# Editing a minibinder against an HTH merR-type domain-containing protein

The target is an HTH merR-type domain-containing protein from Pseudomonadota.

Target sequence: MFSIGELAKQVEIKITTIRYYEQIGLIKEPMRSLGNQRRYNEAHIKQLRFAKHARELGFTLEAISSLMEMEATAKNDCGKIDQIAKQHLQHVKDKIVLLIKLQTELERMVSGCDNKCYVIESLSDHHLCTTEHKLTVLEDSKAR

Starting binder: NEIEEFDDAFDDAMDEFFREMFRKRRAARAAGDEAEERRLFAEFERRADDMQDLFDMVKDAMEQ

Predicted complex (target, then binder):
């Protein structure tokens, strides 16, 4: 049995994130000690590691919750699982397209530094670039 | 021990914070006020980050 601080250290997840996941029902409620203090077990570790890994792969919390519910109830809803996977696959494909565009723009900036400082020109006039400067697109997949 | 007692005390403080913020967001959602719901979530995120920073600071001091 673990306190929230011990749990957070073991899974490397913020205590505020663990409590948010508990509040929205992503992980099961902890047991309570005789002093009414939260105590966590190995099942919570498994749920948190699953959620952490799925978040790193870009799944939304809603998708993770649906996947966990289907696993926990042992119900095999192949149509719903397919829908979740297809939506995530499309999201990943869209991000790959944006990353390829970013790669192209960075390559042009690097190749231009030798002759005309394309880096300076591109930074000065973003409207000449056909690619959006959306580095936050990469962070959005990790932040939420 | 003191480490576990701190964890538990901080966890109790988070109960009040989460209860307050989820109640407010639920009320904004029921009223159909999407802008207020977004504002409350941004406030929740800022205050949660502040609580996390405090927790980390105290835990680091305990490891000294």
């Amino acid at each position: 049995m673990f306190s929230i601080g011990e749990l957070a250290k073991q899974v490397e997840i913020k205590i505020t994130t663990i409590r948010y996941y508990e509040q929205i029902g992503l992980i099961k409620e902890p047991m309570r000690s005789l002093g009414n203090q939260r105590r966590y077990n190995e099942a919570h570790i498994k749920q948190l590691r699953f959620a952490k890994h799925a978040r790193e792969l870009g799944f939304t919390l809603e998708a993770i919750s649906s996947l966990m519910e289907m696993e926990a109830t042992a119900k095999n809803d192949c149509g719903k699982i397919d829908q979740i996977a297809k939506q995530h696959l499309q999201h990943v494909k869209d991000k790959i397209v944006l990353l390829i565009k970013l790669q192209t723009e960075l390559e042009r900036m690097v190749s231009g530094c030798d002759n005309k400082c394309y880096v300076i020109e591109s930074l000065s006039d973003h409207h000449l670039c056909t690619t959006e400067h959306k580095l936050t697109v990469l962070e959005d997949s990790k932040a939420r | 021990n003191e480490i576990e007692e701190f964890d538990d005390a901080f966890d109790d403080a988070m109960d009040e914070f989460f209860r307050e913020m989820f109640r407010k967001r639920r009320a904004a959602r029921a009223a159909g006020d999407e802008a207020e719901e977004r504002r409350l979530f941004a406030e929740f995120e800022r205050r949660a980050d502040d609580m996390q920073d405090l927790f980390d600071m105290v835990k680091d001091a305990m490891e000294q």

Every structure and binding outcome here is a computed prediction, with nothing measured.

## Asp8 to Leu

Q: What does Asp8 to Leu do in the binder's first helix?

A: It gives a poorer predicted binder, so the starting sequence remains the working design. Aspartate rests against target Gln37 and forms a salt bridge with Arg39. Leucine touches target Asn36 and Gln37 but cannot pair with a charge. The binder also shifts, losing its Glu4 bridge to target Arg39 and its Asp7 hydrogen bond to target Ser3, which may add to the cost.

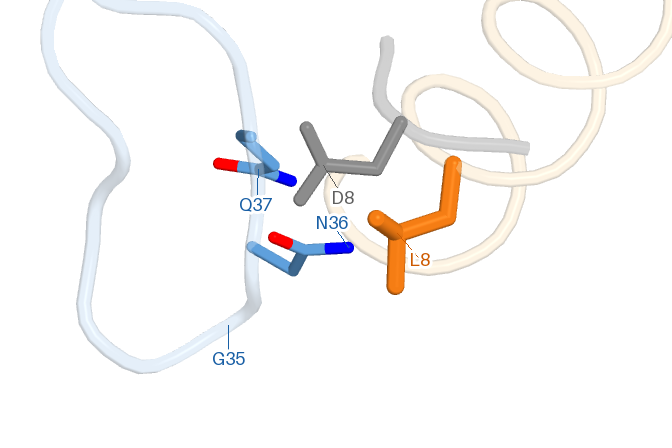
Asp8 to Leu near target Asn36 and Gln37, with the old binder overlaid on the new pose (old side chain gray, new orange, target residues blue). These views use one predicted model apiece and draw its polar contacts as dashes; the text counts only contacts that most of the models share.

## Phe55 to Val

Q: How does Phe55 to Val fare in the second helix?

A: The edit is computed to be strongly unfavorable. Phenylalanine lies against target Ile15, and with valine the binder has no reliable placement. Valine is also hydrophobic, but may be too short to reach.

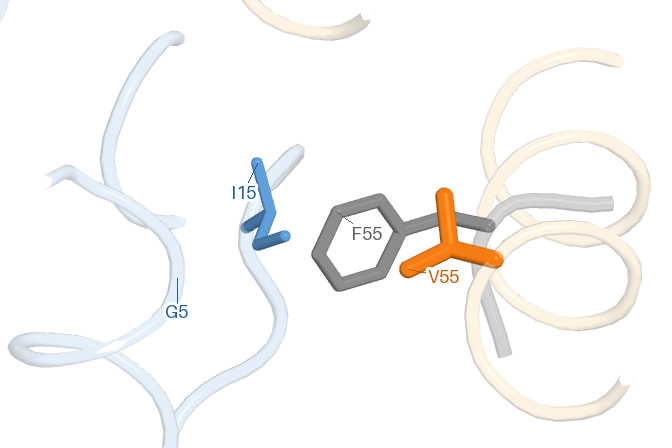
Phe55 to Val beside target Gly5 and Ile15.

## Phe55 to Ile

Q: What about Phe55 to Ile?

A: This design is a far poorer predicted binder. Despite having one more carbon than valine, isoleucine also leaves the docking uncertain. Covering target Ile15 may take a broad ring.

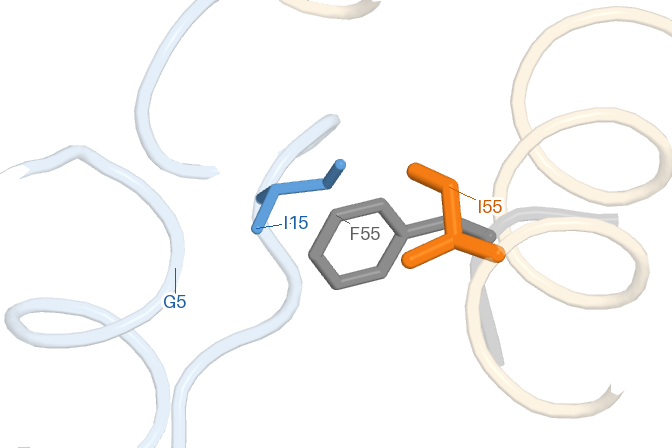
Phe55 to Ile, overlaid on the earlier pose, near target Gly5 and Ile15.

## Phe55 to Tyr

Q: And Phe55 to Tyr?

A: It is computed to be unfavorable, though less severely. The ring still meets target Ile15, but binder Met14 loses touch with that residue, and binder Phe22 with target Ile24. Together, these designs suggest a preference for an aromatic ring without a polar hydroxyl.

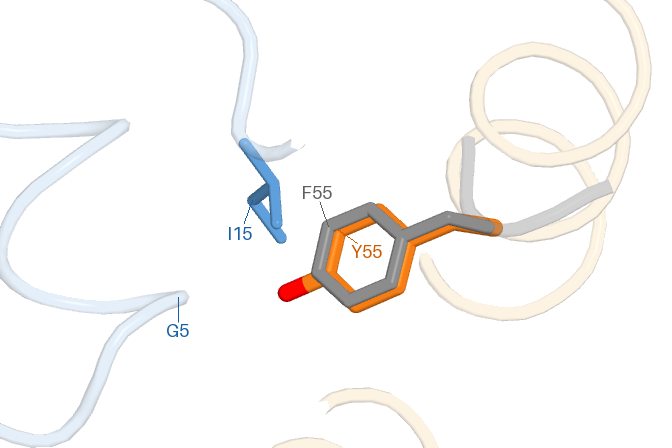
Phe55 to Tyr with target Gly5 and Ile15.

## Glu45 to Tyr

Q: What follows from Glu45 to Tyr in the second helix?

A: The result is a poorer predicted binder. Glutamate forms a salt bridge with target Arg144, whereas tyrosine only grazes target Tyr20, probably too little to replace a charge pair.

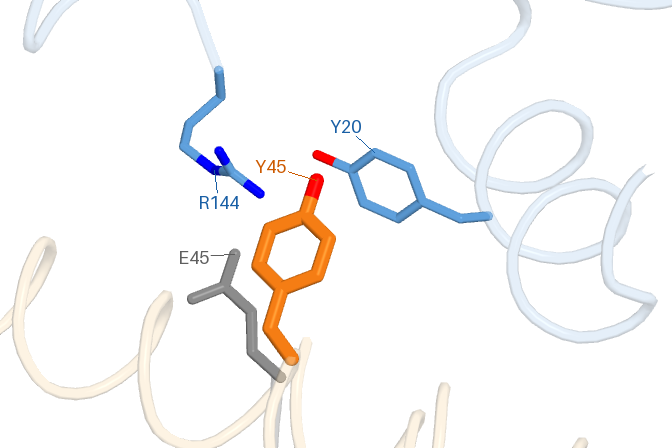
Glu45 to Tyr near target Tyr20 and Arg144.

## Asp15 to Ser

Q: How does the binder respond to Asp15 to Ser in its first helix?

A: It becomes a much poorer predicted binder. Aspartate pairs with target Arg19 and Arg38, and the serine design cannot be placed with confidence. These positive side chains seem to need a negative partner here.

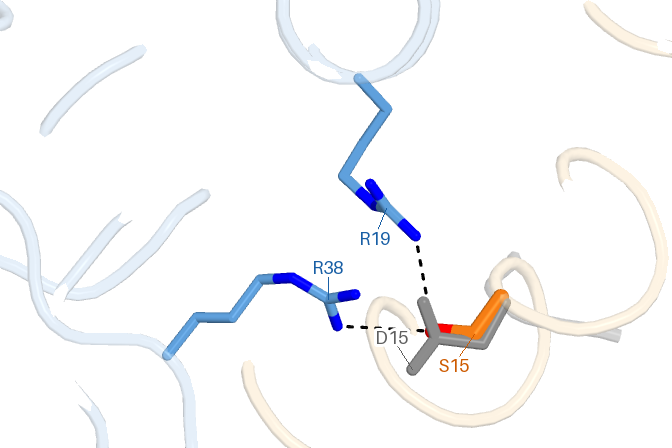
Asp15 to Ser beside target Arg19 and Arg38.

## Gln52 to Phe

Q: What is the effect of Gln52 to Phe in the second helix?

A: This edit is computed to be highly unfavorable. Glutamine lies against target Lys14 and hydrogen-bonds to the backbone of Ile15 and Thr16, as well as the Thr16 side chain. Phenylalanine is bulkier and cannot make those bonds, which may be why no dependable complex emerges.

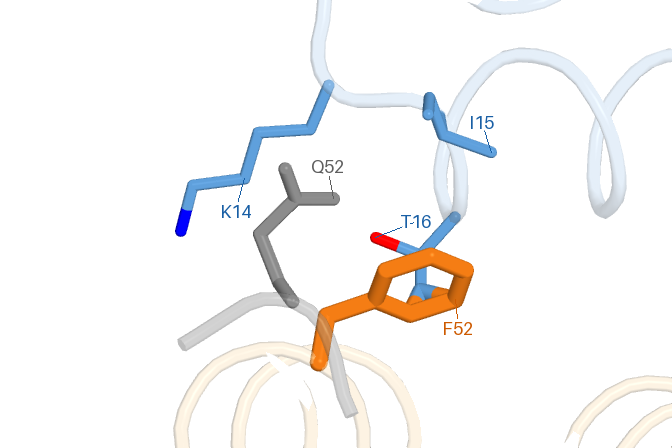
Gln52 to Phe with target Lys14, Ile15 and Thr16.

## Phe41 to Met

Q: Where does Phe41 to Met, also in the second helix, leave the design?

A: Predicted binding is about the same, and the edit is not kept. The ring touches target Tyr20 and Arg144, while methionine finds no consistent partner. Those ring contacts apparently contribute little.

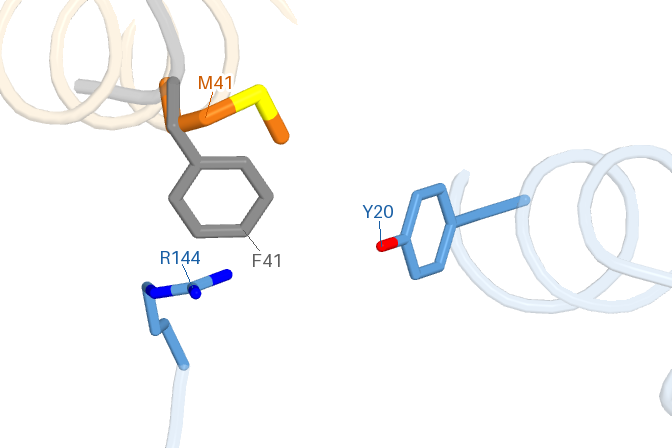
Phe41 to Met near target Tyr20 and Arg144.

## Asp7 to Leu

Q: What happens with Asp7 to Leu in the first helix?

A: A far poorer predicted binder results. Aspartate hydrogen-bonds to target Ser3 and the Gly5 backbone, at the start of a helix, where exposed backbone amides often suit a negative charge. Leucine's side chain cannot accept hydrogen bonds, a likely reason the binder's position becomes uncertain.

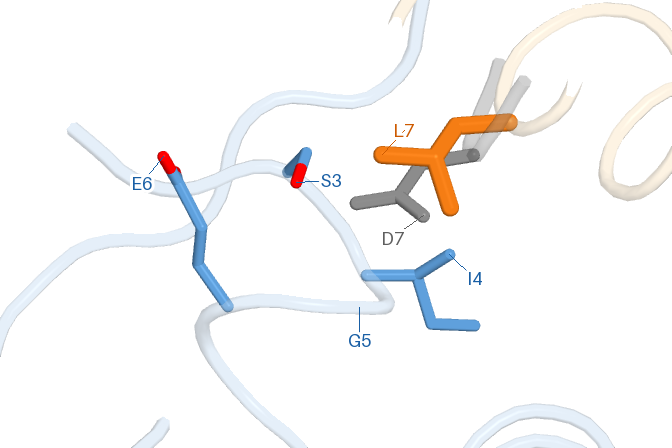
Asp7 to Leu, overlaid on the earlier pose, beside target Ser3 through Glu6.

## Phe18 to Leu

Q: How does Phe18 to Leu, further along that helix, turn out?

A: It is computed to be very unfavorable. The ring spans target Arg19, Tyr20 and Gln23, and no convincing arrangement is found with leucine. The smaller side chain probably cannot cover the same surface.

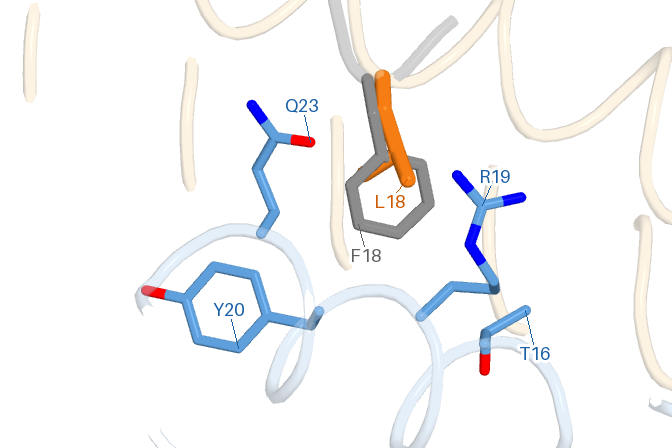
Phe18 to Leu with target Arg19, Tyr20 and Gln23.

## Met14 to Leu

Q: What does Met14 to Leu do in the first helix?

A: It gives a better predicted binder, which becomes the working design. Methionine touches target Ile15, Thr16 and Arg19, and leucine keeps Thr16 and Arg19. Binder Phe10 now reaches target Thr16, and binder Met21 meets target Tyr20. In exchange, binder Phe44 leaves Tyr20, and binder Asp7 loses its packing against target Ser3 and its bond to the Gly5 backbone. The less flexible leucine may seat the helix better, but these mixed changes do not settle the cause.

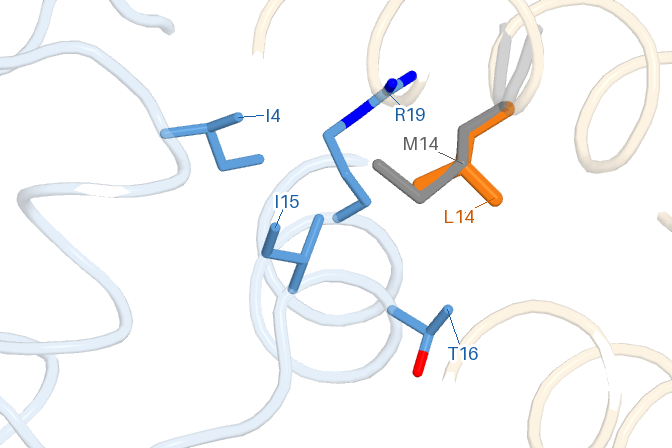
Met14 to Leu among target Ile4, Ile15, Thr16 and Arg19.

## Phe41 to Ile

Q: With Leu14 in place, what comes of Phe41 to Ile?

A: The edit is computed to be roughly neutral, so phenylalanine stays. Isoleucine gives up the ring's contact with target Tyr20 and gains no lasting replacement. As with methionine, this suggests that position 41 carries little of the interface.

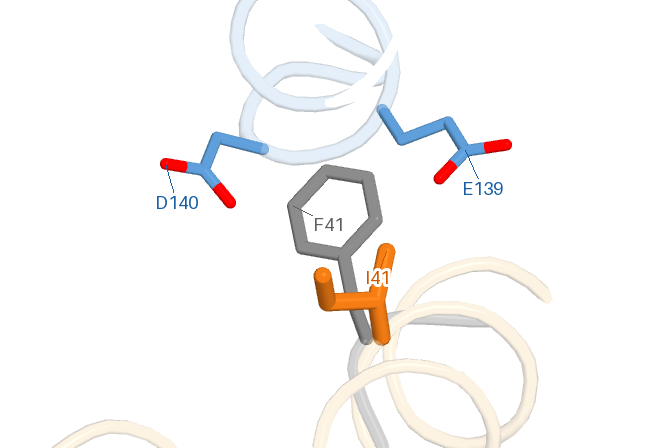
Phe41 to Ile, with the old binder overlaid on the new pose and target Glu139 and Asp140 drawn.

## Asp11 to Tyr

Q: How does Asp11 to Tyr fare in the first helix?

A: It makes a poorer predicted binder than the working design. Aspartate touches target Ile4 and forms salt bridges with Arg19 and Arg38. Tyrosine lies against these residues and hydrogen-bonds to target Glu22. Nearby, binder Asp7 and Asp8 gain bonds to the target backbone, but Asp8 loses its bridge to target Arg39, and binder Phe10 leaves target Thr16. The large ring may be disturbing its neighbors' fit.

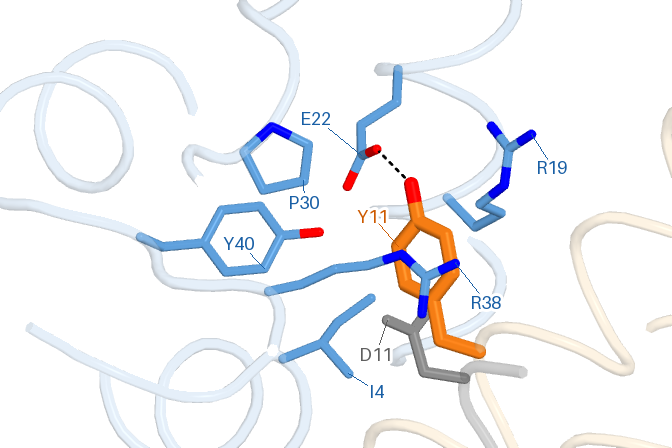
Asp11 to Tyr among target Ile4, Arg19, Glu22 and Arg38.

## Ala48 to Gln

Q: What about Ala48 to Gln in the second helix?

A: This edit is computed to be unfavorable and is dropped. Both side chains touch target Thr16. Despite gains elsewhere, including a salt bridge from binder Glu63 to target Lys9, binder Asp49 loses its bridge to target Lys14 and binder Phe10 parts from Thr16. The space may suit a small residue.

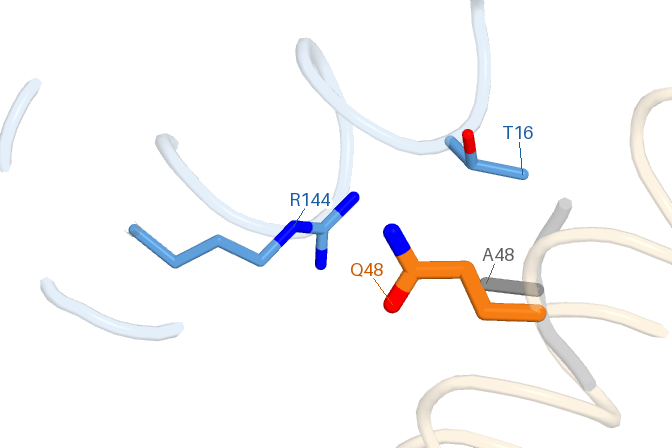
Ala48 to Gln near target Thr16 and Arg144.

## Glu4 to Arg

Q: What follows from Glu4 to Arg, a charge reversal early in the first helix?

A: The edit is computed to be favorable and joins Leu14 in the working design. Glutamate pairs with target Arg39 but sits near the negative Glu6. Arginine instead packs against and bridges to target Glu6, and hydrogen-bonds to the Met1 backbone. These gains seem to outweigh its own closeness to the positive Arg39.

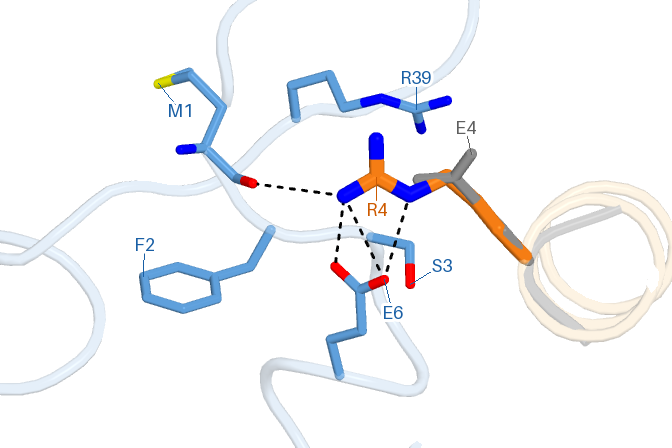
Glu4 to Arg with target Met1, Glu6 and Arg39.

## Asp11 to Asn

Q: What is the effect of Asp11 to Asn?

A: The design is a better predicted binder, and the edit is kept. Asparagine retains the contact with target Ile4 and a backbone hydrogen bond with Arg19. It trades salt bridges to target Arg19 and Arg38 for hydrogen bonds to Arg19 and Tyr40. Since tyrosine also removes the charge, compact size and hydrogen-bond geometry probably matter more here than charge does.

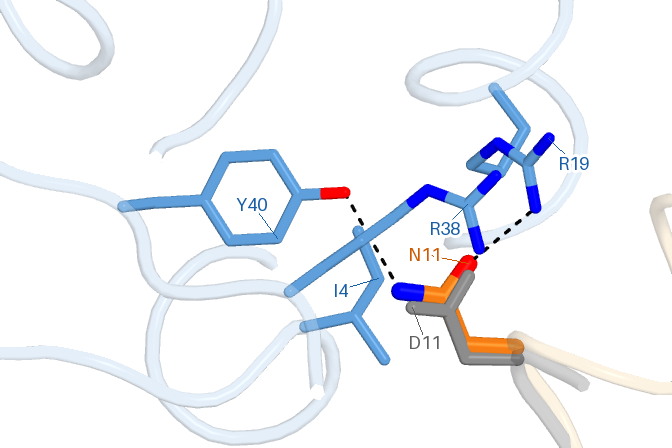
Asp11 to Asn among target Ile4, Arg19, Arg38 and Tyr40.

## The resulting design

The best design combines Met14 to Leu, Glu4 to Arg and Asp11 to Asn. It is a far better predicted binder than the start, with a confidently modelled interface.

Final binder: NEIREFDDAFNDALDEFFREMFRKRRAARAAGDEAEERRLFAEFERRADDMQDLFDMVKDAMEQ

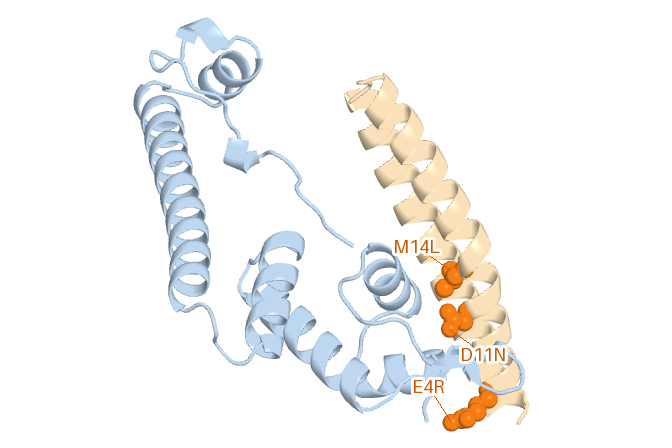
The final complex, with the target pale blue, the binder pale orange and the side chains that differ from the start as orange spheres.

## What this target wants from a binder

The predictions favor aromatic packing supported by well-placed polar groups. Binder Phe18 covers target Arg19, Tyr20 and Gln23, while binder Phe55 covers target Ile15. Among the binder's polar residues, Asp7 bonds to target Ser3, Asp15 pairs with target Arg19 and Arg38, and Gln52 holds the target backbone at Ile15 and Thr16. Smaller aliphatic residues in place of those rings, or the tested replacements of those polar groups, carry the largest predicted costs.

Elsewhere on the binder, the predictions favor leucine at 14, arginine at 4 facing target Glu6, a compact amide at 11, aspartate at 8 facing target Arg39, and a small alanine at 48. Glutamate is preferred to tyrosine at 45, although its salt bridge is absent from the final interface. Position 41 tolerates methionine or isoleucine. The predictions argue against tyrosine at 11 or 55, a longer side chain at 48, and hydrophobic replacements at 7, 8 or 52.